Designing a minibinder against a bacterial DUF4440 domain-containing protein

The target, a bacterial DUF4440 domain-containing protein, has this sequence: MRILAILLIASVCGISCSRSTDDFQPETIVALERGALDRWGKGDPQGFFDVMASDQTYFDPMTAKRIDGQDALKKYFAPFNGKIKIEKAEMIDPKVQRSGDLAVLTFNLVDYGAQVGDGPKTTARWNSTEVYQRLNGGWKIVHSHWSYVKPVLKEAGAN

The starting design is a 63-residue minibinder: MVEVKLENENLKAQYIPDDDPDIEHSYLVVYIKGEGMFIVAVPKSVKRFVVRYKDGELTVRKA

In silico complex, binder last:
Amino acid sequence: MRILAILLIASVCGISCSRSTDDFQPETIVALERGALDRWGKGDPQGFFDVMASDQTYFDPMTAKRIDGQDALKKYFAPFNGKIKIEKAEMIDPKVQRSGDLAVLTFNLVDYGAQVGDGPKTTARWNSTEVYQRLNGGWKIVHSHWSYVKPVLKEAGAN
Amino acid sequence: MVEVKLENENLKAQYIPDDDPDIEHSYLVVYIKGEGMFIVAVPKSVKRFVVRYKDGELTVRKA
């Protein structure tokens, strides 16, 4: 005999959503990248450093190893300080994929009228992946990866 | 002085030195007519380069 019971207890109900309200717009990430690109095209790489975390990581087609930290990246870019001029940088089909405090921006880039110092004007074409993280007071790049669209490059002096 | 031999008439190149003594590489900016600009890291110890573009492949080697 016995009972009875139902027991079902108080289910704590449970939809305890800790609802987090934020006003994120993907356009915020795109605008940060656009601002950095515009300064880069005027020979001012500080535009990127202003939106990069101090401990960011970086790859491009010239890197043999990942570059760690903003100080190392500044040394890496230093030969090009004041030499880059780009008449128009076109971000093509930027896409932002967000999870919590991380946002991944991907886009194709065409640099029109690109010039290094007194070199000829031409076009440069890139694929880019930028990982942004929400840090104290704003979104910062924590990882940046750039590749050429083409051609295939071979290193000088290998072997 | 760095010298660059271009094996194709559709090429130009520009040497950009990195004067930091802790950095072992400098750069060639290679211009390929119809393809655009490509920057290649090159060792500072090499003073003569040959640049070739053939079959969609850019090659930079020491002379």
């Amino acid at each position: 005999m016995r009972i009875l019971a139902i027991l079902l207890i108080a289910s704590v109900c449970g939809i305890s959503c800790s609802r987090s309200t934020d006003d994120f717009q993907p356009e915020t990430i795109v605008a940060l990248e656009r601002g950095a690109l515009d300064r880069w095209g005027k020979g001012d790489p500080q535009g990127f450093f202003d939106v990069m975390a101090s401990d960011q990581t970086y790859f491009d087609p010239m890197t043999a190893k990942r570059i760690d930290g903003q100080d190392a990246l500044k040394k890496y870019f230093a030969p090009f300080n004041g030499k880059i001029k780009i008449e128009k940088a076109e971000m093509i089909d930027p896409k932002v994929q967000r999870s919590g405090d991380l946002a991944v921006l991907t886009f194709n880039l065409v640099d029109y009228g690109a010039q290094v110092g007194d070199g000829p004007k031409t076009t440069a074409r890139w694929n880019s992946t930028e990982v942004y993280q929400r840090l104290n007071g704003g979104w910062k790049i924590v990882h940046s990866h750039w590749s050429y669209v083409k051609p295939v490059l071979k290193e000088a002096g290998a072997n | 002085m760095v010298e660059v031999k271009l094996e194709n008439e559709n090429l130009k190149a520009q040497y950009i030195p990195d004067d930091d003594p802790d950095i072992e590489h400098s750069y060639l900016v290679v211009y390929i007519k119809g393809e655009g600009m490509f920057i290649v890291a090159v060792p500072k110890s090499v003073k003569r380069f040959v640049v070739r573009y053939k079959d969609g492949e850019l090659t930079v080697r020491k002379a």

The site has three parts. On the target, M62 and the helical residues Y76, P79 and F80 form a largely hydrophobic patch, bordered by K75. A strand-and-loop segment presents A114, V116, P120 and T122, and a tail runs from Y148 to N159. At the start, the binder covers the patch with I16, Y27, I39 and A41, meets the segment with Q14, V29, Y31 and M37, and holds the tail with F38, Y53, E57 and L58. Below, residues numbered 62 or higher are the target's, and the rest are the binder's.

All structures and outcomes here are computed, and none has been checked by experiment. Each step modifies the working design, meaning the best so far, and is compared with it.

Step 1. Y27D and F38I make the modelled interaction much weaker. Binder Y27 lies across target M62, Y76, P79 and F80, while F38 rests against Y148, K150 and P151. The variant cannot be placed reliably, so its contacts are unknown. Putting a short, charged aspartate on a hydrophobic patch is probably costly, though losing the ring at 38 may contribute.

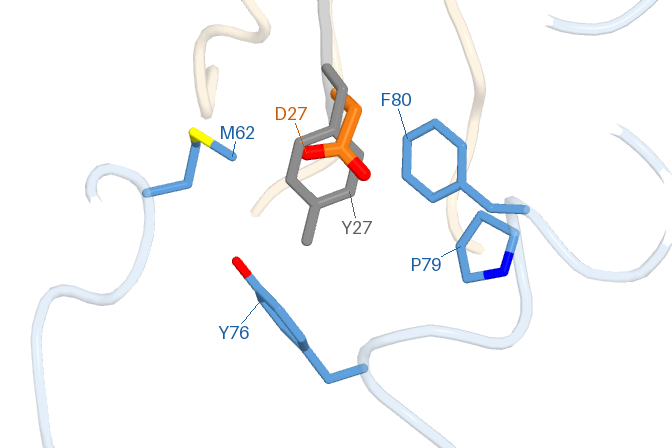
Y27D beside target M62, Y76, P79 and F80, with the old side chain gray, the new one orange and target residues blue. Here and below, any dashes link polar atoms that lie close in one sampled model; some don't hold up in repeat predictions, and the text doesn't count them.

Step 2. With I16M and V60L, the modelled interaction weakens. Methionine keeps the contacts of I16 with target F80 and V116 but trades P79 for K83, and binder M37 loses A114. L60 forms backbone hydrogen bonds with target K154 and A156, which valine only grazes. Those bonds may not make up for disturbed packing around position 16.

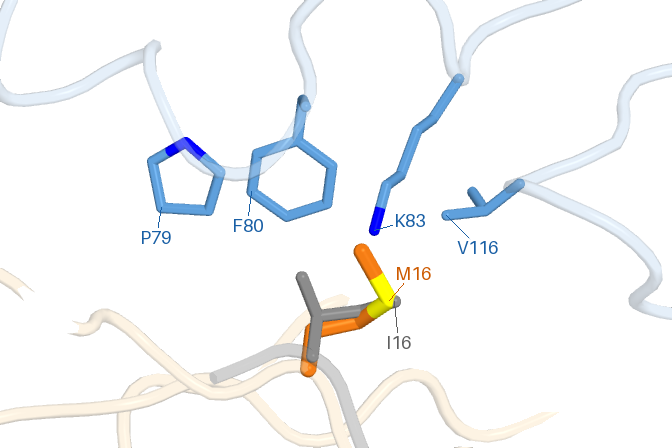
I16M with target P79, F80, K83 and V116.

Step 3. Pairing Q14R with I16M also gives a weaker modelled interaction. Arginine retains the glutamine's hydrogen bond to the backbone of target V116, but its packing moves from V116 to G119. M16 keeps the isoleucine's partners this time, yet M37 again loses A114. A compact, branched side chain may suit 16 better, although neither step tests I16M alone.

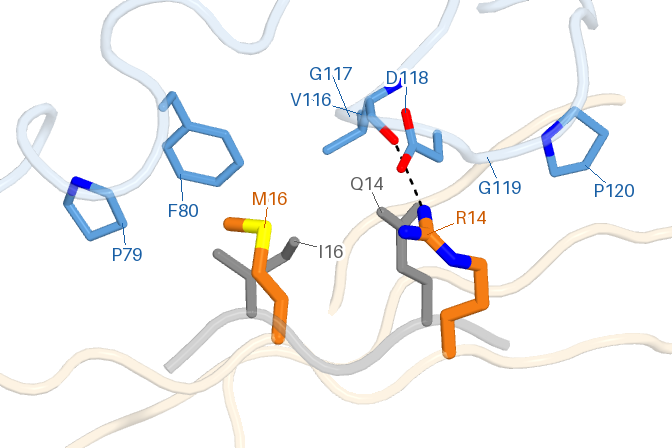
I16M and Q14R near target P79, F80 and the stretch from V116 to P120.

Step 4. M37T and F49E weaken the modelled interaction. Binder M37 reaches across target A114, V116 and T122. Threonine preserves the backbone pairing with T123 and hydrogen-bonds to T122, but gives up that packing. Position 49 has no lasting target contact in either form, so the shorter side chain at 37 is the likelier cause, unless F49E unsettles the binder's fold.

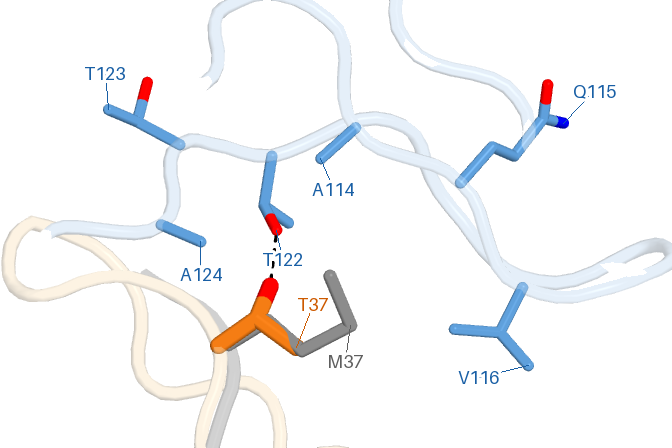
M37T facing target A114, V116, T122, T123 and A124.

Step 5. After A41V and P43I, the modelled interaction is weaker. Alanine sits against target M62, whereas the larger valine only brushes it, and binder E57 stops packing against K154. Position 43 makes no stable contact before or after. Branching may fit poorly at 41, or the proline may help shape the binder.

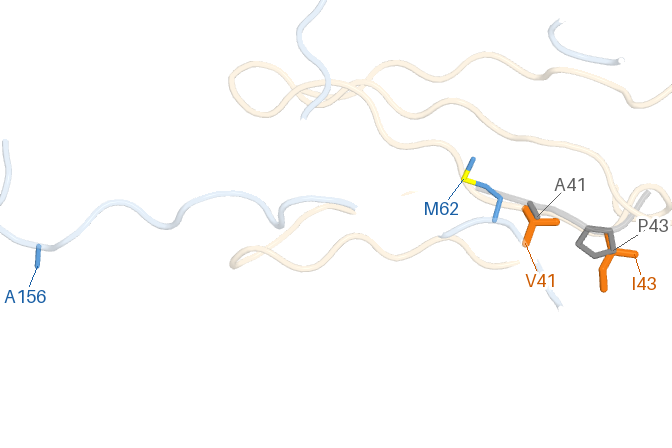
A41V and P43I, shown with target M62 and A156.

Step 6. D20P and F49M leave the modelled interaction much weaker. Binder D20 only skims target K75, F49 has no regular partner on the target, and the variant has no trustworthy placement. The contacts do not explain so large a loss; proline may distort the loop, or the fold may need F49.

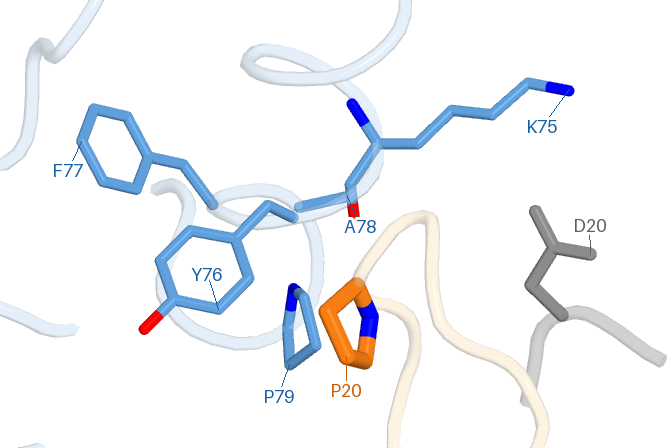
D20P, laid onto the working design's pose, beside target K75 through P79.

Step 7. The modelled interaction weakens sharply with I39V and A41Y. Binder I39 contacts target M62 and F80 and bonds through its backbone to Y148, with A41 also against M62. No dependable arrangement emerges for the variant. Plausibly, valine leaves a gap while tyrosine crowds the space beside it, which would agree with step 5.

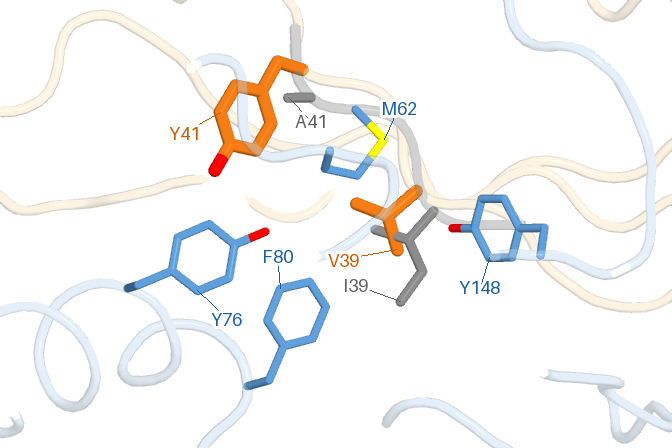
I39V and A41Y among target M62, Y76, F80 and Y148.

Step 8. D18N with Y31P makes the modelled interaction weaker. Asparagine stays against target P79 and adds a hydrogen bond to the K75 backbone, and proline keeps the tyrosine's partners, P120 and T122. However, the binder shifts: D22 gains a salt bridge to K75, but Q14 and I16 lose their packing against V116, and I16 leaves F80. Proline lacks a backbone NH and may distort its strand enough to cause this movement.

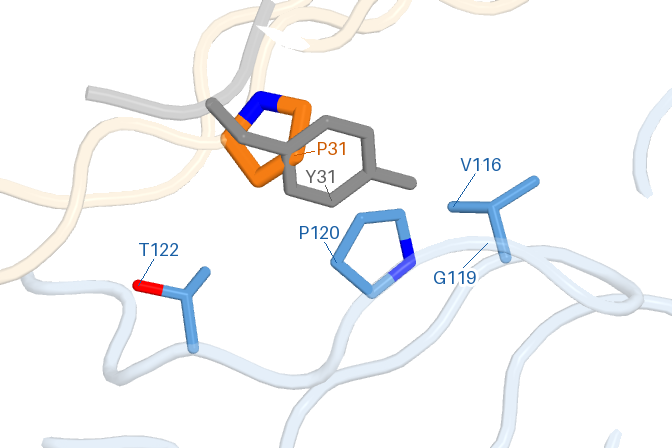
Y31P next to target V116, G119, P120 and T122.

Step 9. Q14I and M37Q produce a much weaker modelled interaction. The variant's position is too uncertain to read contacts from, but both original residues touch target V116. Isoleucine cannot supply the side-chain hydrogen bond of Q14, and glutamine puts a polar amide where M37 offers a nonpolar surface. Either could account for the loss.

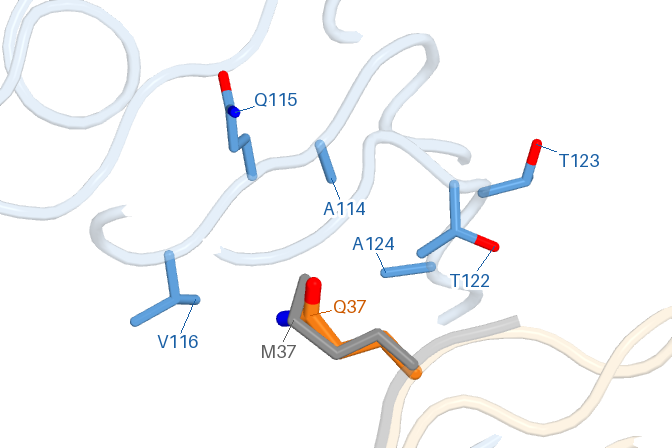
M37Q with target A114, V116, T122, T123 and A124.

Step 10. With I23F and Y53V, the modelled interaction gets stronger. Binder I23 has no settled target contact, whereas phenylalanine reaches K75 and Y76, extending coverage of the patch. Position 53 exchanges target P151 for L153 and E155. The pose shifts, bringing binder E9 against G157 and N10 against K154 and A156, while some older contacts go, including the L58 backbone pairing with V152. The gain could come from either site, and both changes enter the working design.

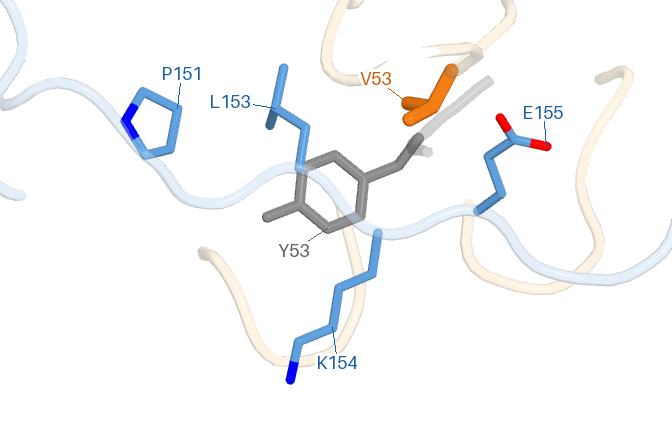
Y53V beside target P151, L153, K154 and E155.

Step 11. L6H and Q14Y greatly weaken the modelled interaction. Position 6 loses its backbone hydrogen bond to target N159. Tyrosine at 14 lies against P120, giving up both the bond and the packing at V116; binder I16 also loses V116, and M37 loses A114. The ring seems a poor substitute for an amide that bonds to exposed backbone, though L6H may share the blame.

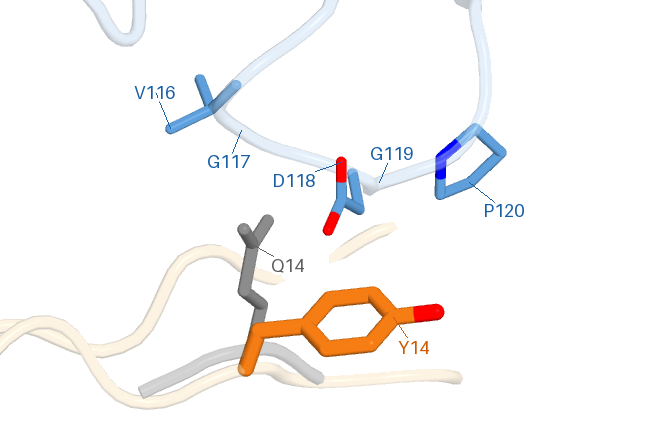
Q14Y along target V116 through P120.

Step 12. Combining M37F with the reversion V53Y makes the modelled interaction much weaker. Phenylalanine keeps the methionine's packing partners and adds target A124, but loses the backbone pairing with T123. Tyrosine returns to P151, and the tail contacts that binder E9 and N10 gained in step 10 disappear. This suggests that a small residue at 53 lets the tail settle against that loop, although the effect of M37F cannot be separated out.

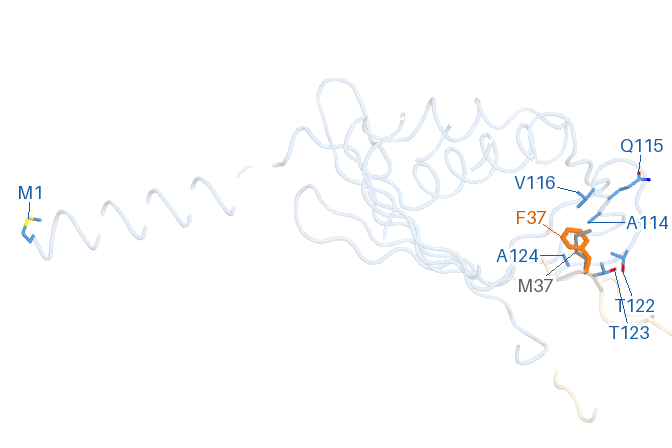
M37F opposite target A114, V116, T122, T123 and A124.

Step 13. N10W and Q14V weaken the modelled interaction by a wide margin. Tryptophan still touches target A156 but drops the asparagine's hydrogen bond to the K154 backbone. Valine loses V116 and only grazes G119. Each change removes an amide bonded to target backbone, and the added hydrophobic surface apparently does not compensate.

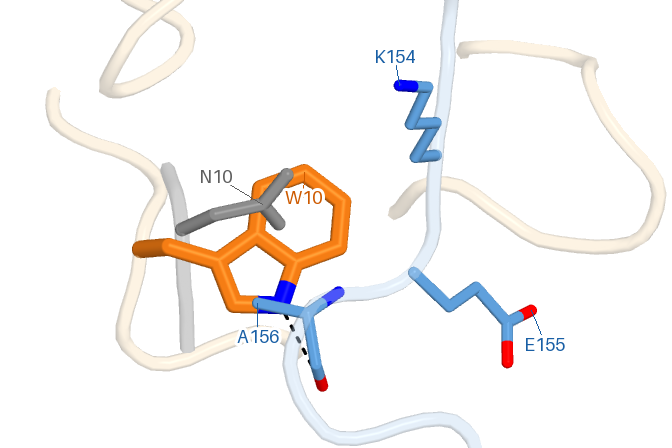
N10W near target K154, E155 and A156.

Step 14. D18Q and Y27F strengthen the modelled interaction. Glutamine stays against target P79 and hydrogen-bonds to the backbone of K75 and Y76; it is longer than aspartate and, unlike it, carries a donor. F27 keeps M62, P79 and F80 and adds Y76, which Y27 no longer reaches in the working design, so the hydroxyl seems dispensable. Binder D20 gains K75 and I32 gains L153, while I16 and V29 lose V116. Both changes are carried forward, with their separate contributions unresolved.

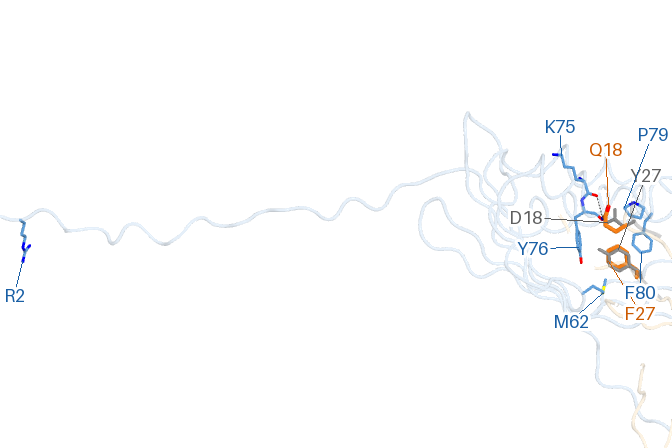
Y27F and D18Q with target M62, K75, Y76, P79 and F80.

Step 15. The modelled interaction becomes much weaker with Q14W and F23V. Tryptophan rests on target G119 and P120 without the hydrogen bond to V116, and valine keeps K75 but falls short of Y76. Binder V29 regains V116, evidently not enough to compensate. Both the amide at 14 and the reach of the ring at 23 may matter.

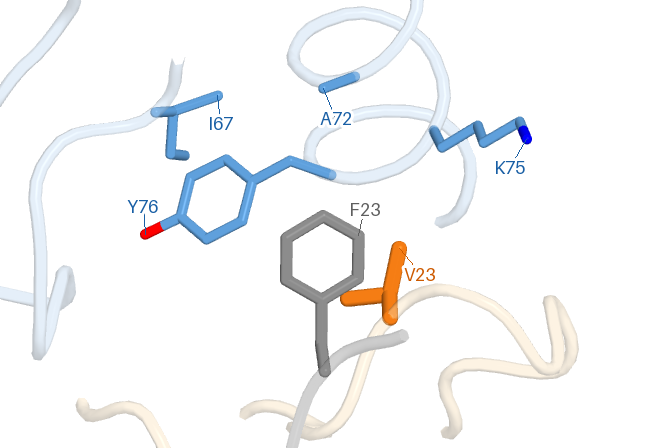
F23V beside target I67, A72, K75 and Y76.

Step 16. E7L and F38L give a stronger modelled interaction. Binder E7 has no persistent contact, whereas L7 pairs backbone to backbone with target N159, so any benefit may come through loop shape. L38 retains Y148 and P151 and adds K150, suggesting that an aliphatic side chain serves well here. N10 and D55 gain hydrogen bonds to the tail and I16 recovers V116, although M37 loses its pairing with T123. The working design takes both changes.

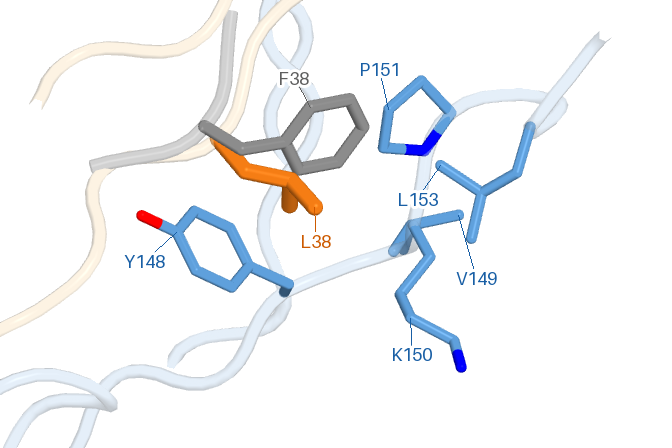
F38L against target Y148, K150, P151 and L153.

Step 17. With L6K and I32F, the modelled interaction gets weaker. Position 6 again loses target N159, while phenylalanine contacts L153 just as isoleucine does. Binder N8 and V53 pick up A156, but N10 loses its hold on both K154 and A156. The rearranged tail appears less well held, and either change could be responsible.

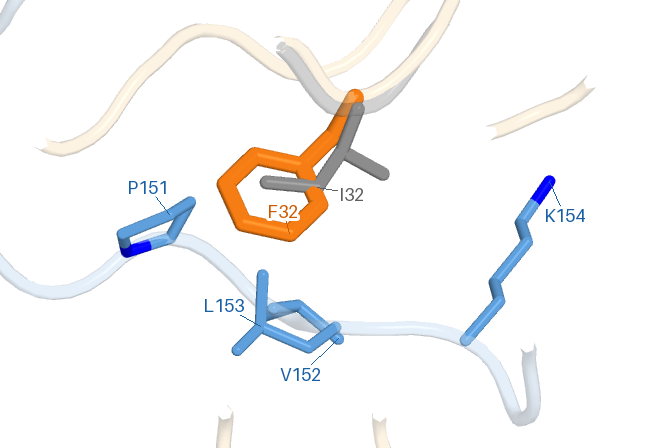
I32F alongside target P151, V152, L153 and K154.

Step 18. L6G and M37Y result in a weaker modelled interaction. Glycine bonds to the backbone of target A158 in place of N159, and tyrosine adds V116 to the methionine's contacts with T122 and A124. Binder L11 and V53 engage A156, but N10 again loses its tail contacts. Since step 17 shows the same loss, replacing L6 is a reasonable suspect, though an aromatic residue at 37 also accompanies a decline in step 12.

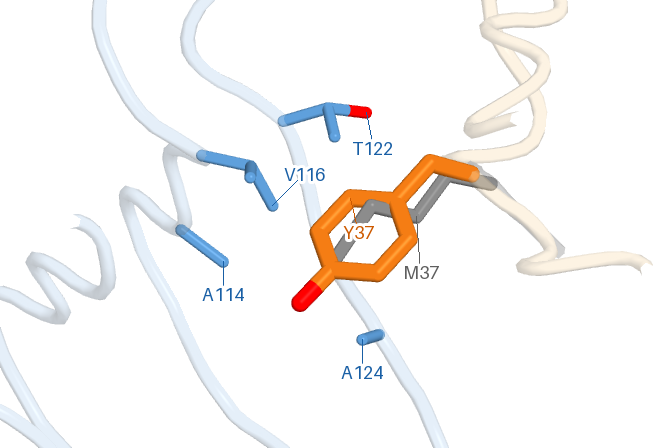
M37Y with target A114, V116, T122 and A124.

The best design overall comes from step 16 and carries E7L, D18Q, I23F, Y27F, F38L and Y53V. Its modelled interaction is much stronger than the starting design's, and its interface is predicted with confidence.

Its sequence is: MVEVKLLNENLKAQYIPQDDPDFEHSFLVVYIKGEGMLIVAVPKSVKRFVVRVKDGELTVRKA

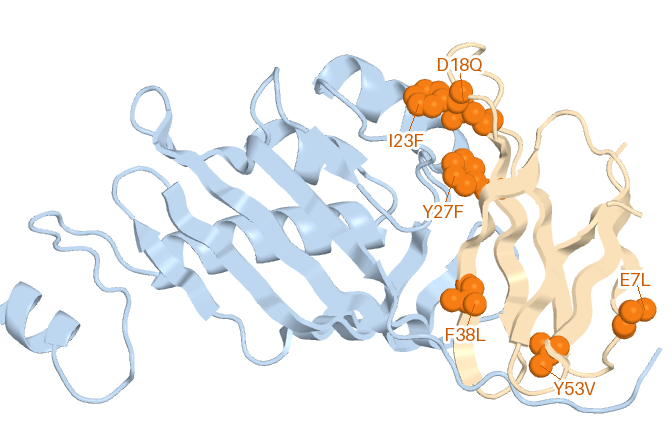
The whole final complex, with the target pale blue, the binder pale orange and side chains that differ from the start as orange spheres.

Because the changes come in pairs, preferences at single positions remain inferences. On the target patch of M62, Y76, P79 and F80, the predictions favor hydrophobic cover: phenylalanine at binder positions 23 and 27, isoleucine at 16 and 39, and a small alanine at 41. Near target T122 they favor a flexible methionine at 37 over the polar and aromatic residues tried. Along the tail they favor leucine at 6, 7 and 38 and valine at 53, with I32 and L58 against target L153.

Where the target exposes backbone, the predictions favor side-chain amides on the binder: N10 for K154 and A156, Q14 for V116, and Q18 for K75 and Y76. They argue against hydrophobic replacements at 10 and 14, aspartate at 27, a smaller residue at 23, added bulk at 41, and proline at 20 or 31.